# Tuning a minibinder against TusC

The surface covered by this binder consisted of an alanine-rich helix and a neighbouring C-terminal strand, forming a largely nonpolar patch with charged residues at its rim. It belongs to TusC, a sulfurtransferase complex subunit from Gammaproteobacteria.

Target sequence: MRKKILLVSRHAPYGSSLAREAIDAALAAAIYDQDLSILFMDDGIFQLLKNQNAQEIQQKDIGSVLSALTYYDIEKIYLHKESLAQRQIALNELIIEDLYELNNTEVASLLNQQDQILSF

The starting design was a helical minibinder of 78 residues: SERARRRRTRALAARILDIIGRSTSPETRQSLFQLLQIVLEGNRADEATMRDALDTLAANPDLADYARRFRRFWARQR

Computed backbone of the complex, before any changes:
Amino acid sequence: MRKKILLVSRHAPYGSSLAREAIDAALAAAIYDQDLSILFMDDGIFQLLKNQNAQEIQQKDIGSVLSALTYYDIEKIYLHKESLAQRQIALNELIIEDLYELNNTEVASLLNQQDQILSF
Amino acid sequence: SERARRRRTRALAARILDIIGRSTSPETRQSLFQLLQIVLEGNRADEATMRDALDTLAANPDLADYARRFRRFWARQR
């Protein structure tokens, strides 16, 4: 039976590529054997911004998270609504159009449904 | 193929271990260690891959606790 695994992106890409490298490794590892979802919240929503300046993120050799999500055909992509509001970011500033916006209650429910939660 | 699976498993494990070693976040290290176990168990990693993972963890003093946890994980696989 496939396990339900949720990846939680909570850290911005700025200053270090490690959060992004961890997400990329988790996507590569989990897609064939697991029921994989990803939630962007807190500063992780900055991973999704359009037209990011490479100097701001200091990551010149890592492609966008969109490239990885598209390559692995990840369908269960969630976004924390309150994190966007707190940072005054509109949905049209994000590189992904097909995602599910979740409020606090829906995030809690999502977390409770998972066999494993991996936060980066 | 079985050979391709082994190569992919070894490569993914090595990649995860490299990130663990470079990370200073305990939360990130813990999640990556969980991911490592998922990869190795789910792909039925061979003894050589398990040994390489343990040696890598044990060689880094900052990861000594993870090396001890890995020994227990490996014992359960046998």
């Amino acid at each position: 039976m496939r396990k339900k695994i949720l990846l939680v992106s909570r850290h911005a890409p700025y200053g270090s590529s490690l959060a992004r490298e961890a997400i990329d490794a988790a996507l590569a590892a989990a897609i064939y054997d697991q029921d994989l979802s990803i939630l962007f919240m807190d500063d992780g929503i900055f991973q999704l911004l359009k037209n990011q300046n490479a100097q701001e993120i200091q990551q010149k050799d890592i492609g966008s998270v969109l490239s990885a999500l598209t390559y692995y055909d990840i369908e269960k992509i969630y976004l924390h609504k309150e994190s966007l509001a707190q940072r005054q970011i509109a949905l049209n500033e994000l590189i992904i159009e097909d995602l599910y916006e979740l409020n606090n209650t829906e995030v809690a429910s999502l977390l409770n449904q998972q066999d494993q939660i991996l936060s980066f | 193929s079985e050979r391709a699976r082994r190569r992919r498993t070894r490569a993914l494990a090595a990649r995860i271990l490299d990130i663990i070693g470079r990370s200073t976040s305990p939360e990130t290290r813990q999640s990556l260690f969980q991911l490592l176990q998922i990869v190795l168990e789910g792909n039925r990693a061979d003894e050589a891959t398990m040994r390489d993972a343990l040696d890598t963890l044990a060689a880094n003093p900052d990861l000594a606790d993870y090396a001890r946890r890995f020994r227990r994980f490996w014992a359960r696989q046998r």

The binder's first helix lay along the target helix, while its second reached across both helix and strand. A script chose the mutations, and each variant was built on the running best and compared with it. All structures and outcomes here were predicted by computer, and none has been tested experimentally.

## 1. Q34M

Given Q34M, the model expected essentially unaltered binding. Gln34, on the binder's second helix, had rested against target Leu118, whereas methionine only grazed Leu118 and Gln116. The more hydrophobic side chain apparently found no snug place on the strand, and the starting design remained the running best.

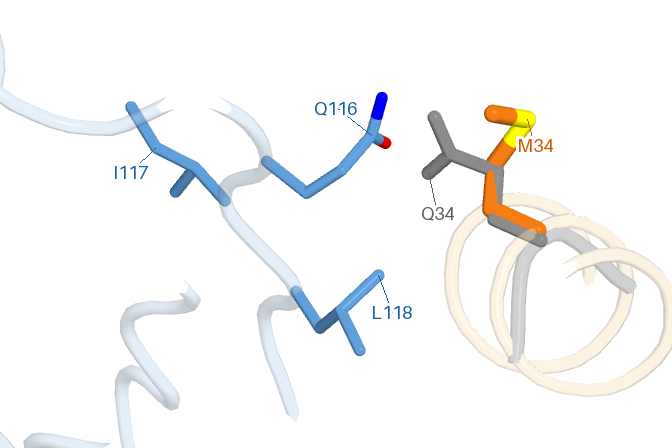
Q34M, with the old side chain in gray, the new one in orange, and target Gln116, Ile117 and Leu118 in blue. The close-ups each come from a single predicted structure, whose polar contacts are dashed; the text follows the consensus of the predictions, so the two can differ.

## 2. D52Y

For the D52Y variant, predicted affinity rose. Position 52 sat on the binder's third helix, where neither aspartate nor tyrosine kept contact with the target. Elsewhere, binder Arg15 gained a salt bridge to target Asp24, and binder Glu27 a hydrogen bond to target His11. The effect was presumably indirect, though the contacts did not reveal how. D52Y was carried forward.

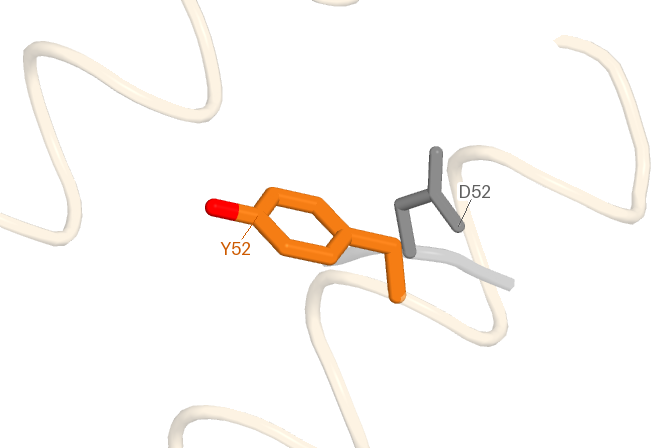
D52Y, with no target residue near enough to be drawn.

## 3. R22Y

R22Y came out as a probable large impairment. On the first helix, binder Arg22 had done two jobs, lying against target Leu18 and pairing its positive charge with target Glu21. Tyrosine preserved the Leu18 contact but could not form the salt bridge, which suggested that the charge pair mattered. Arginine stayed.

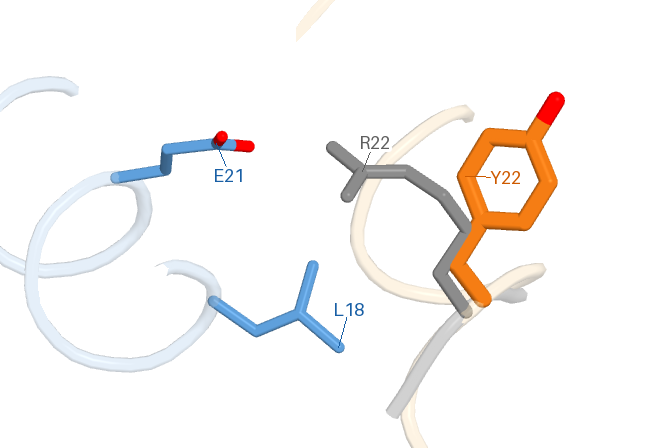
R22Y beside target Leu18 and Glu21.

## 4. E27P

With E27P, the model expected greatly diminished binding. Binder Glu27, early in the second helix, had formed a salt bridge with target Arg10, hydrogen-bonded to His11 and Ser119, and leaned on Ser119. Proline held none of these contacts. Their loss may have been responsible, as may proline's constraint on the backbone, and the mutation was dropped.

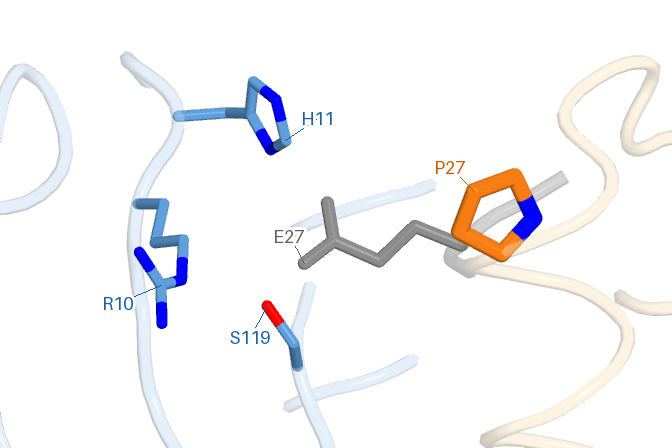
E27P with target Arg10, His11 and Ser119.

## 5. Q34L/D65Y

For Q34L/D65Y, computed affinity fell relative to the running best. Binder Leu34 met target Leu118 as glutamine had, and position 65, on the fourth helix, had no lasting target contact before or after. The links from binder Arg15 to target Asp24 and from binder Glu27 to target His11 disappeared. Neither mutation could be blamed individually, and the pair was discarded.

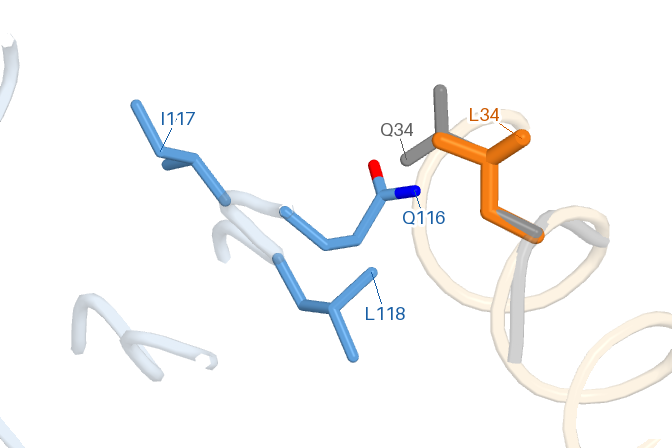
Q34L near target Gln116, Ile117 and Leu118.

## 6. S25D/Q34L

S25D/Q34L was a probable improvement. Binder Leu34 again sat against target Leu118, while Asp25, in the loop between the binder's first two helices, brushed target His11. Binder Ser31 gained packing against target Ser119.

The same Arg15 and Glu27 links vanished as in the previous variant, so their loss alone was unlikely to explain that decline. An aspartate near the target's Arg10 and His11 might be electrostatically favorable, but S25D was never tested alone. Both mutations joined D52Y in the running best.

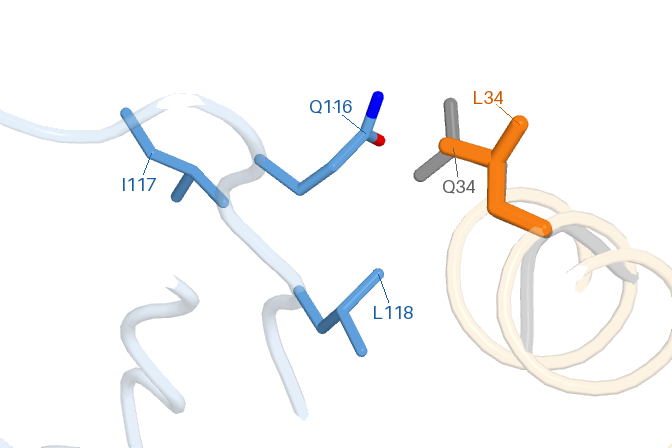
Q34L alongside target Gln116, Ile117 and Leu118.

## 7. I19V

Given I19V, the model expected much weaker binding. Ile19, on the binder's first helix, had fitted against target Glu21 and Ala22. Valine, one carbon smaller, only skimmed those residues and Leu18. Because alanine projects so little from a helix, the binder probably had to supply the reach here. Isoleucine was retained.

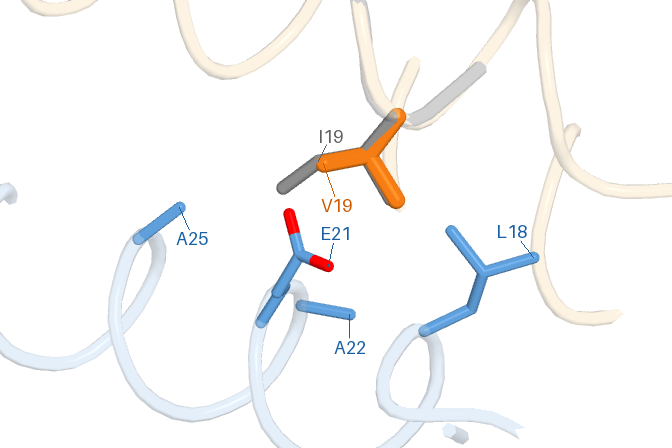
I19V facing target Leu18, Glu21, Ala22 and Ala25.

## 8. E27L

For the E27L variant, predicted affinity stayed about level. In the running best at this stage, binder Glu27 touched and hydrogen-bonded to target Ser119, without a steady bridge to Arg10. Leucine kept the packing and gave up the hydrogen bond. Binder Asn43 also picked up target Tyr32, while binder Ser31 lost its packing against Ser119.

Charge thus seemed dispensable at position 27 in this background, hinting that proline had suffered from lost packing or backbone effects. The running best was unchanged.

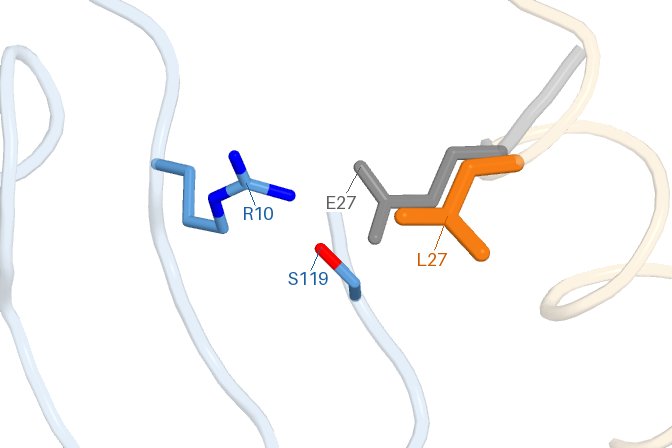
E27L next to target Arg10 and Ser119.

## 9. R22Y/S31A

R22Y/S31A was predicted to be a severe impairment. Binder Arg22 had engaged target Leu18 and Glu21. Binder Ser31, on the second helix, had nestled against target Leu118, Ser119 and Phe120, with a hydrogen bond to the Ser119 backbone. The model could not place this variant reliably, so no new contacts could be read. Since R22Y had already been very damaging alone, the cost of removing the serine hydroxyl remained unknown. Neither mutation was kept.

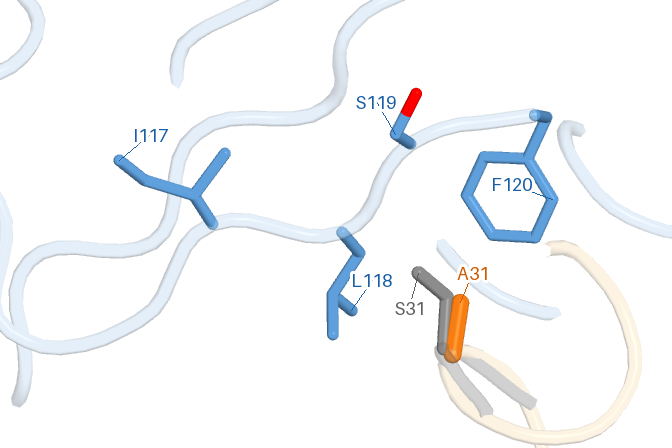
S31A with target Ile117, Leu118, Ser119 and Phe120.

## 10. L12H

With L12H, the model expected improved binding. Histidine, on the binder's first helix, covered target Ala28 and Ala29 just as leucine had, and binder Val39 recovered a contact with Ala29 seen in the starting design. A flat ring may lie well over small methyl groups while tolerating solvent better than leucine, although the similar contacts left the reason uncertain. L12H entered the running best.

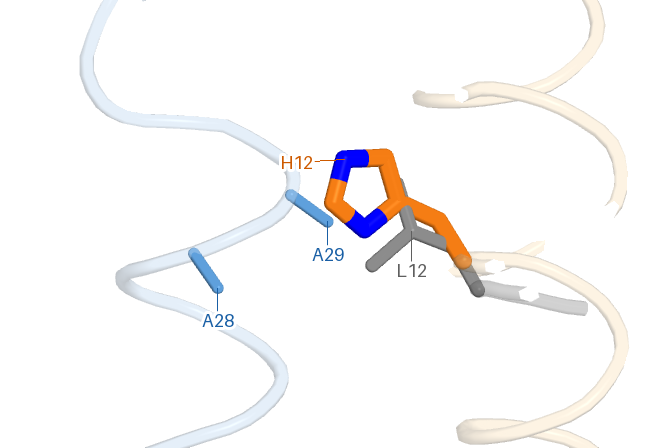
L12H over target Ala28 and Ala29.

## 11. R22N

For R22N, modelled affinity fell. Asparagine still reached target Leu18 but, being short and neutral, made no salt bridge to target Glu21. Binder Asp18 no longer sat close to the like charge of Glu21, yet any relief from that repulsion was apparently too small to compensate. Arg22 remained.

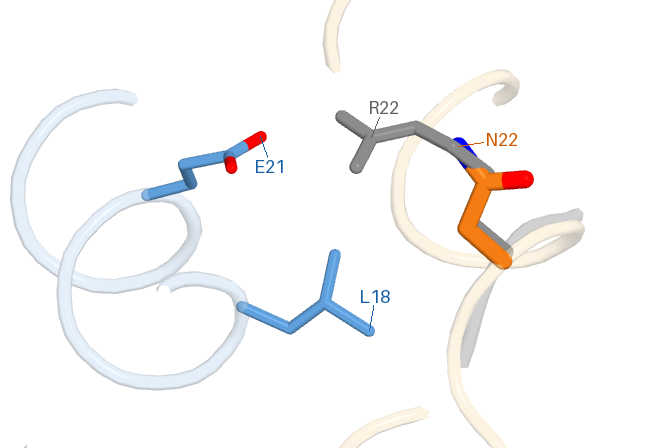
R22N beside target Leu18 and Glu21.

## 12. R22Y

R22Y, now in the His12 background, was again a probable large impairment. This time tyrosine held neither target Leu18 nor Glu21. Binder Ser23 took up contact with Leu18, binder Ile19 lost target Ala22, and binder Asp18 was no longer near Glu21. These shifts suggested that arginine helped to seat the first helix, and it was kept.

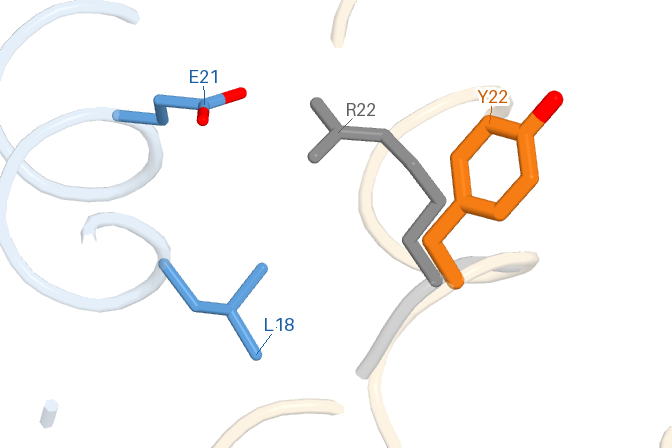
R22Y with target Leu18 and Glu21.

## 13. E27I/L35W

Given E27I/L35W, the model expected sharply diminished binding. Binder Glu27, by now bridged to target Arg10 again and still bonded to Ser119, gave way to an isoleucine that scarcely reached either. Binder Leu35, midway along the second helix, had contacted target Ala26 and Leu118. Tryptophan added the target's Ile5, Ala29, Ala30 and Gln34, plus a hydrogen bond to the Ala26 backbone, but the binder's Leu34 came off Leu118.

The bulky ring may have wedged the surfaces apart despite its extra contacts, though its effect could not be separated from that of E27I. Both were dropped.

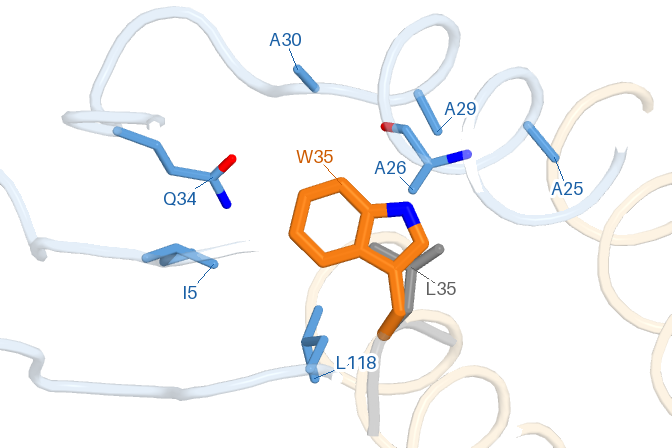
L35W among target Ile5, Ala26, Ala29, Ala30, Gln34 and Leu118.

## 14. R22P

For the R22P variant, predicted affinity fell steeply. Proline touched target Leu18 but forfeited the Glu21 salt bridge. Binder Val39 lost target Ala29, and binder Asp18 no longer approached Glu21. Lacking a backbone amide hydrogen, proline may also have disturbed the first helix. The running best stood.

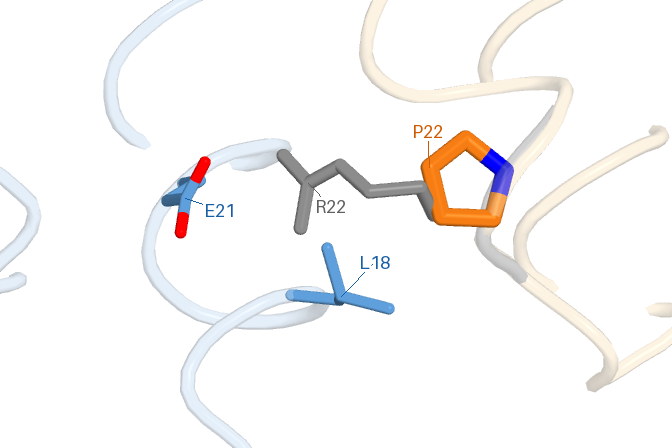
R22P near target Leu18 and Glu21.

## 15. L32F

L32F registered as a probable impairment. On the binder's second helix, phenylalanine contacted target Ala22 and Phe120, as leucine had. Binder Thr28 gained Phe120 and binder Leu35 gained target Ala29, but binder Ser31 lost its contact with Phe120. The larger ring plausibly altered how the helix met the strand, and Leu32 was retained.

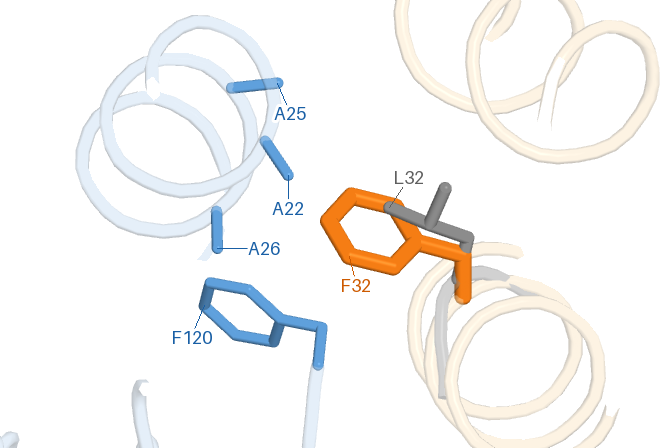
L32F with target Ala22, Ala25, Ala26 and Phe120.

## 16. L35I

With L35I, the model expected diminished binding. Isoleucine kept target Ala26 and Leu118 and even added Ala30, so lost contacts did not explain the result. Branching next to the backbone may have suited this site, or the helix itself, less well than leucine's shape. The mutation was not adopted.

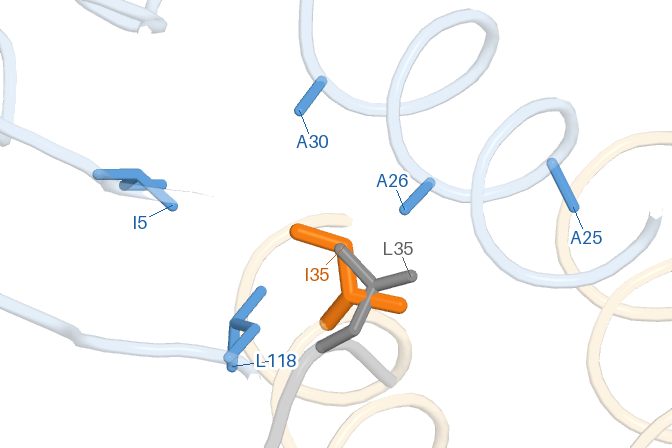
L35I among target Ile5, Ala25, Ala26, Ala30 and Leu118.

## 17. L35T

For L35T, computed affinity dropped a long way. Threonine held target Ala26 but lost Leu118, and binder Asp18 was no longer close to target Glu21. Threonine branches like isoleucine but is smaller and polar, so it probably both failed to span the target's helix and strand and put a hydroxyl in nonpolar surroundings. Leu35 stayed.

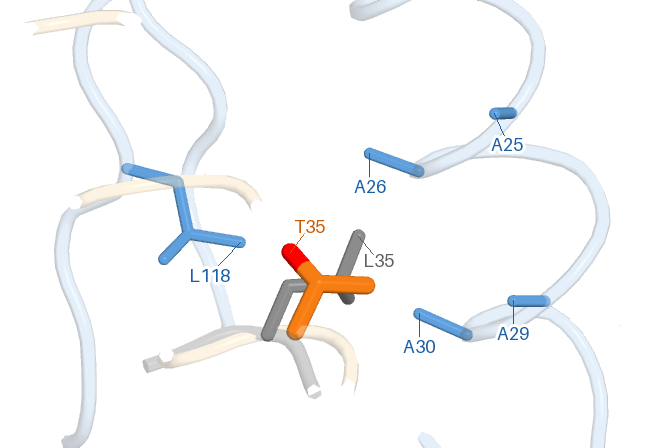
L35T with target Ala26, Ala29, Ala30 and Leu118.

## 18. R15I/T28H

R15I/T28H amounted to a probable major impairment. Binder Arg15 had lain across target Asp24 and Ala25, whereas isoleucine made only glancing contact with Ala25. On the second helix, binder Thr28 had lightly touched target His11, Ser119 and Phe120, and histidine instead pressed against Leu18, Ala19 and Phe120. Binder Ile19 lost target Ala22. Lost reach at position 15, added bulk at 28, or both could have been responsible, and neither mutation was kept.

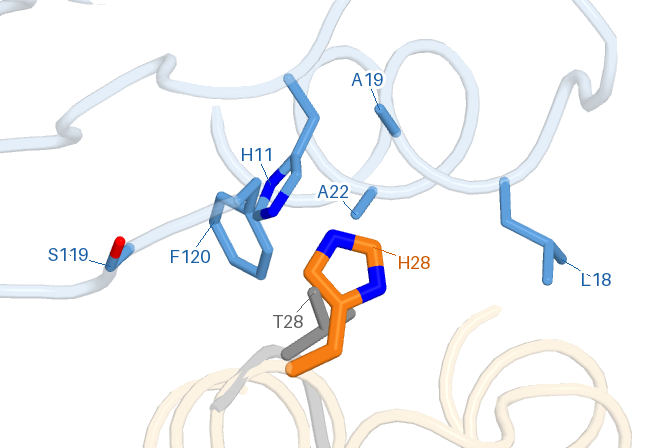
T28H amid target His11, Leu18, Ala19, Ser119 and Phe120.

## 19. R15Y

Given R15Y, the model expected weaker binding. Tyrosine kept target Ala25 and hydrogen-bonded to the Glu21 backbone, but lost Asp24. Binder His12 gained a hydrogen bond to the backbone of target Ala25, binder Leu35 also reached Ala25, and binder Val39 exchanged target Ala29 for Tyr32. The new bonds apparently did not replace a long, positive side chain beside an acidic stretch of helix, and Arg15 was retained.

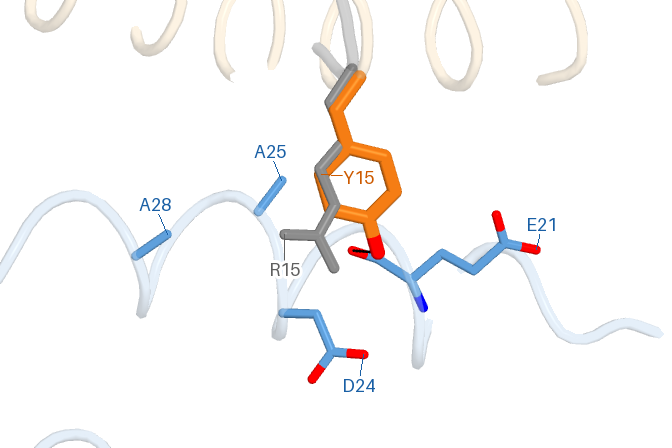
R15Y against target Glu21, Asp24, Ala25 and Ala28.

## The final design and what TusC wants

The best design overall was variant 10, which carried L12H/S25D/Q34L/D52Y. Its predicted binding was far better than that of the starting design, and its interface was modelled with confidence.

Final sequence: SERARRRRTRAHAARILDIIGRSTDPETRQSLFLLLQIVLEGNRADEATMRYALDTLAANPDLADYARRFRRFWARQR

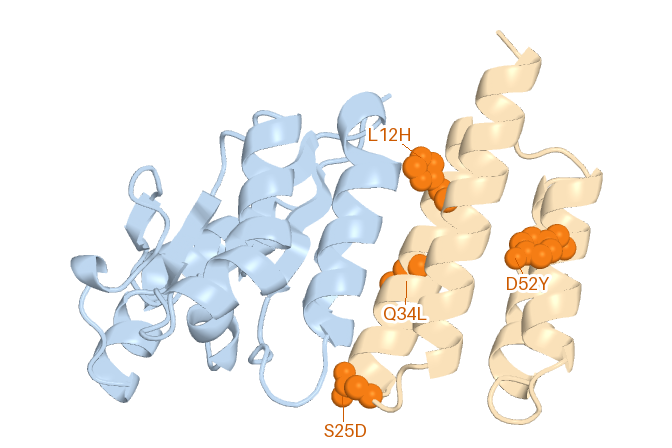
The final complex, with the target in pale blue, the binder in pale orange, and side chains that differ from the start as orange spheres.

Along the binder's first helix, the predictions favored long, positive side chains facing the target's acidic residues: Arg22 paired with target Glu21, and Arg15 lying over target Asp24 and Ala25. Every replacement tried at these positions fared worse. They also favored isoleucine over the shorter valine at position 19, and histidine over leucine at 12, against target Ala28 and Ala29.

On the second helix, they favored medium-sized aliphatic residues, with Leu32 against target Ala22 and Phe120, and Leu35 spanning target Ala26 and Leu118. Binder Ser31, Ile38 and Val39 also lined this face, though none was tested alone. Position 27 accepted glutamate or leucine against target Ser119, and position 34 appeared fairly tolerant. Tyr52 helped from outside the interface, while Asp25 and Leu34 earned their place only as a pair.

The predictions argued against proline in the contact helices, neutral replacements for the two interface arginines, an aromatic ring at 32, and isoleucine or threonine at 35. Several variants gained contacts and still fared worse, so this surface seemed to reward side chains of matching length and shape more than added bulk.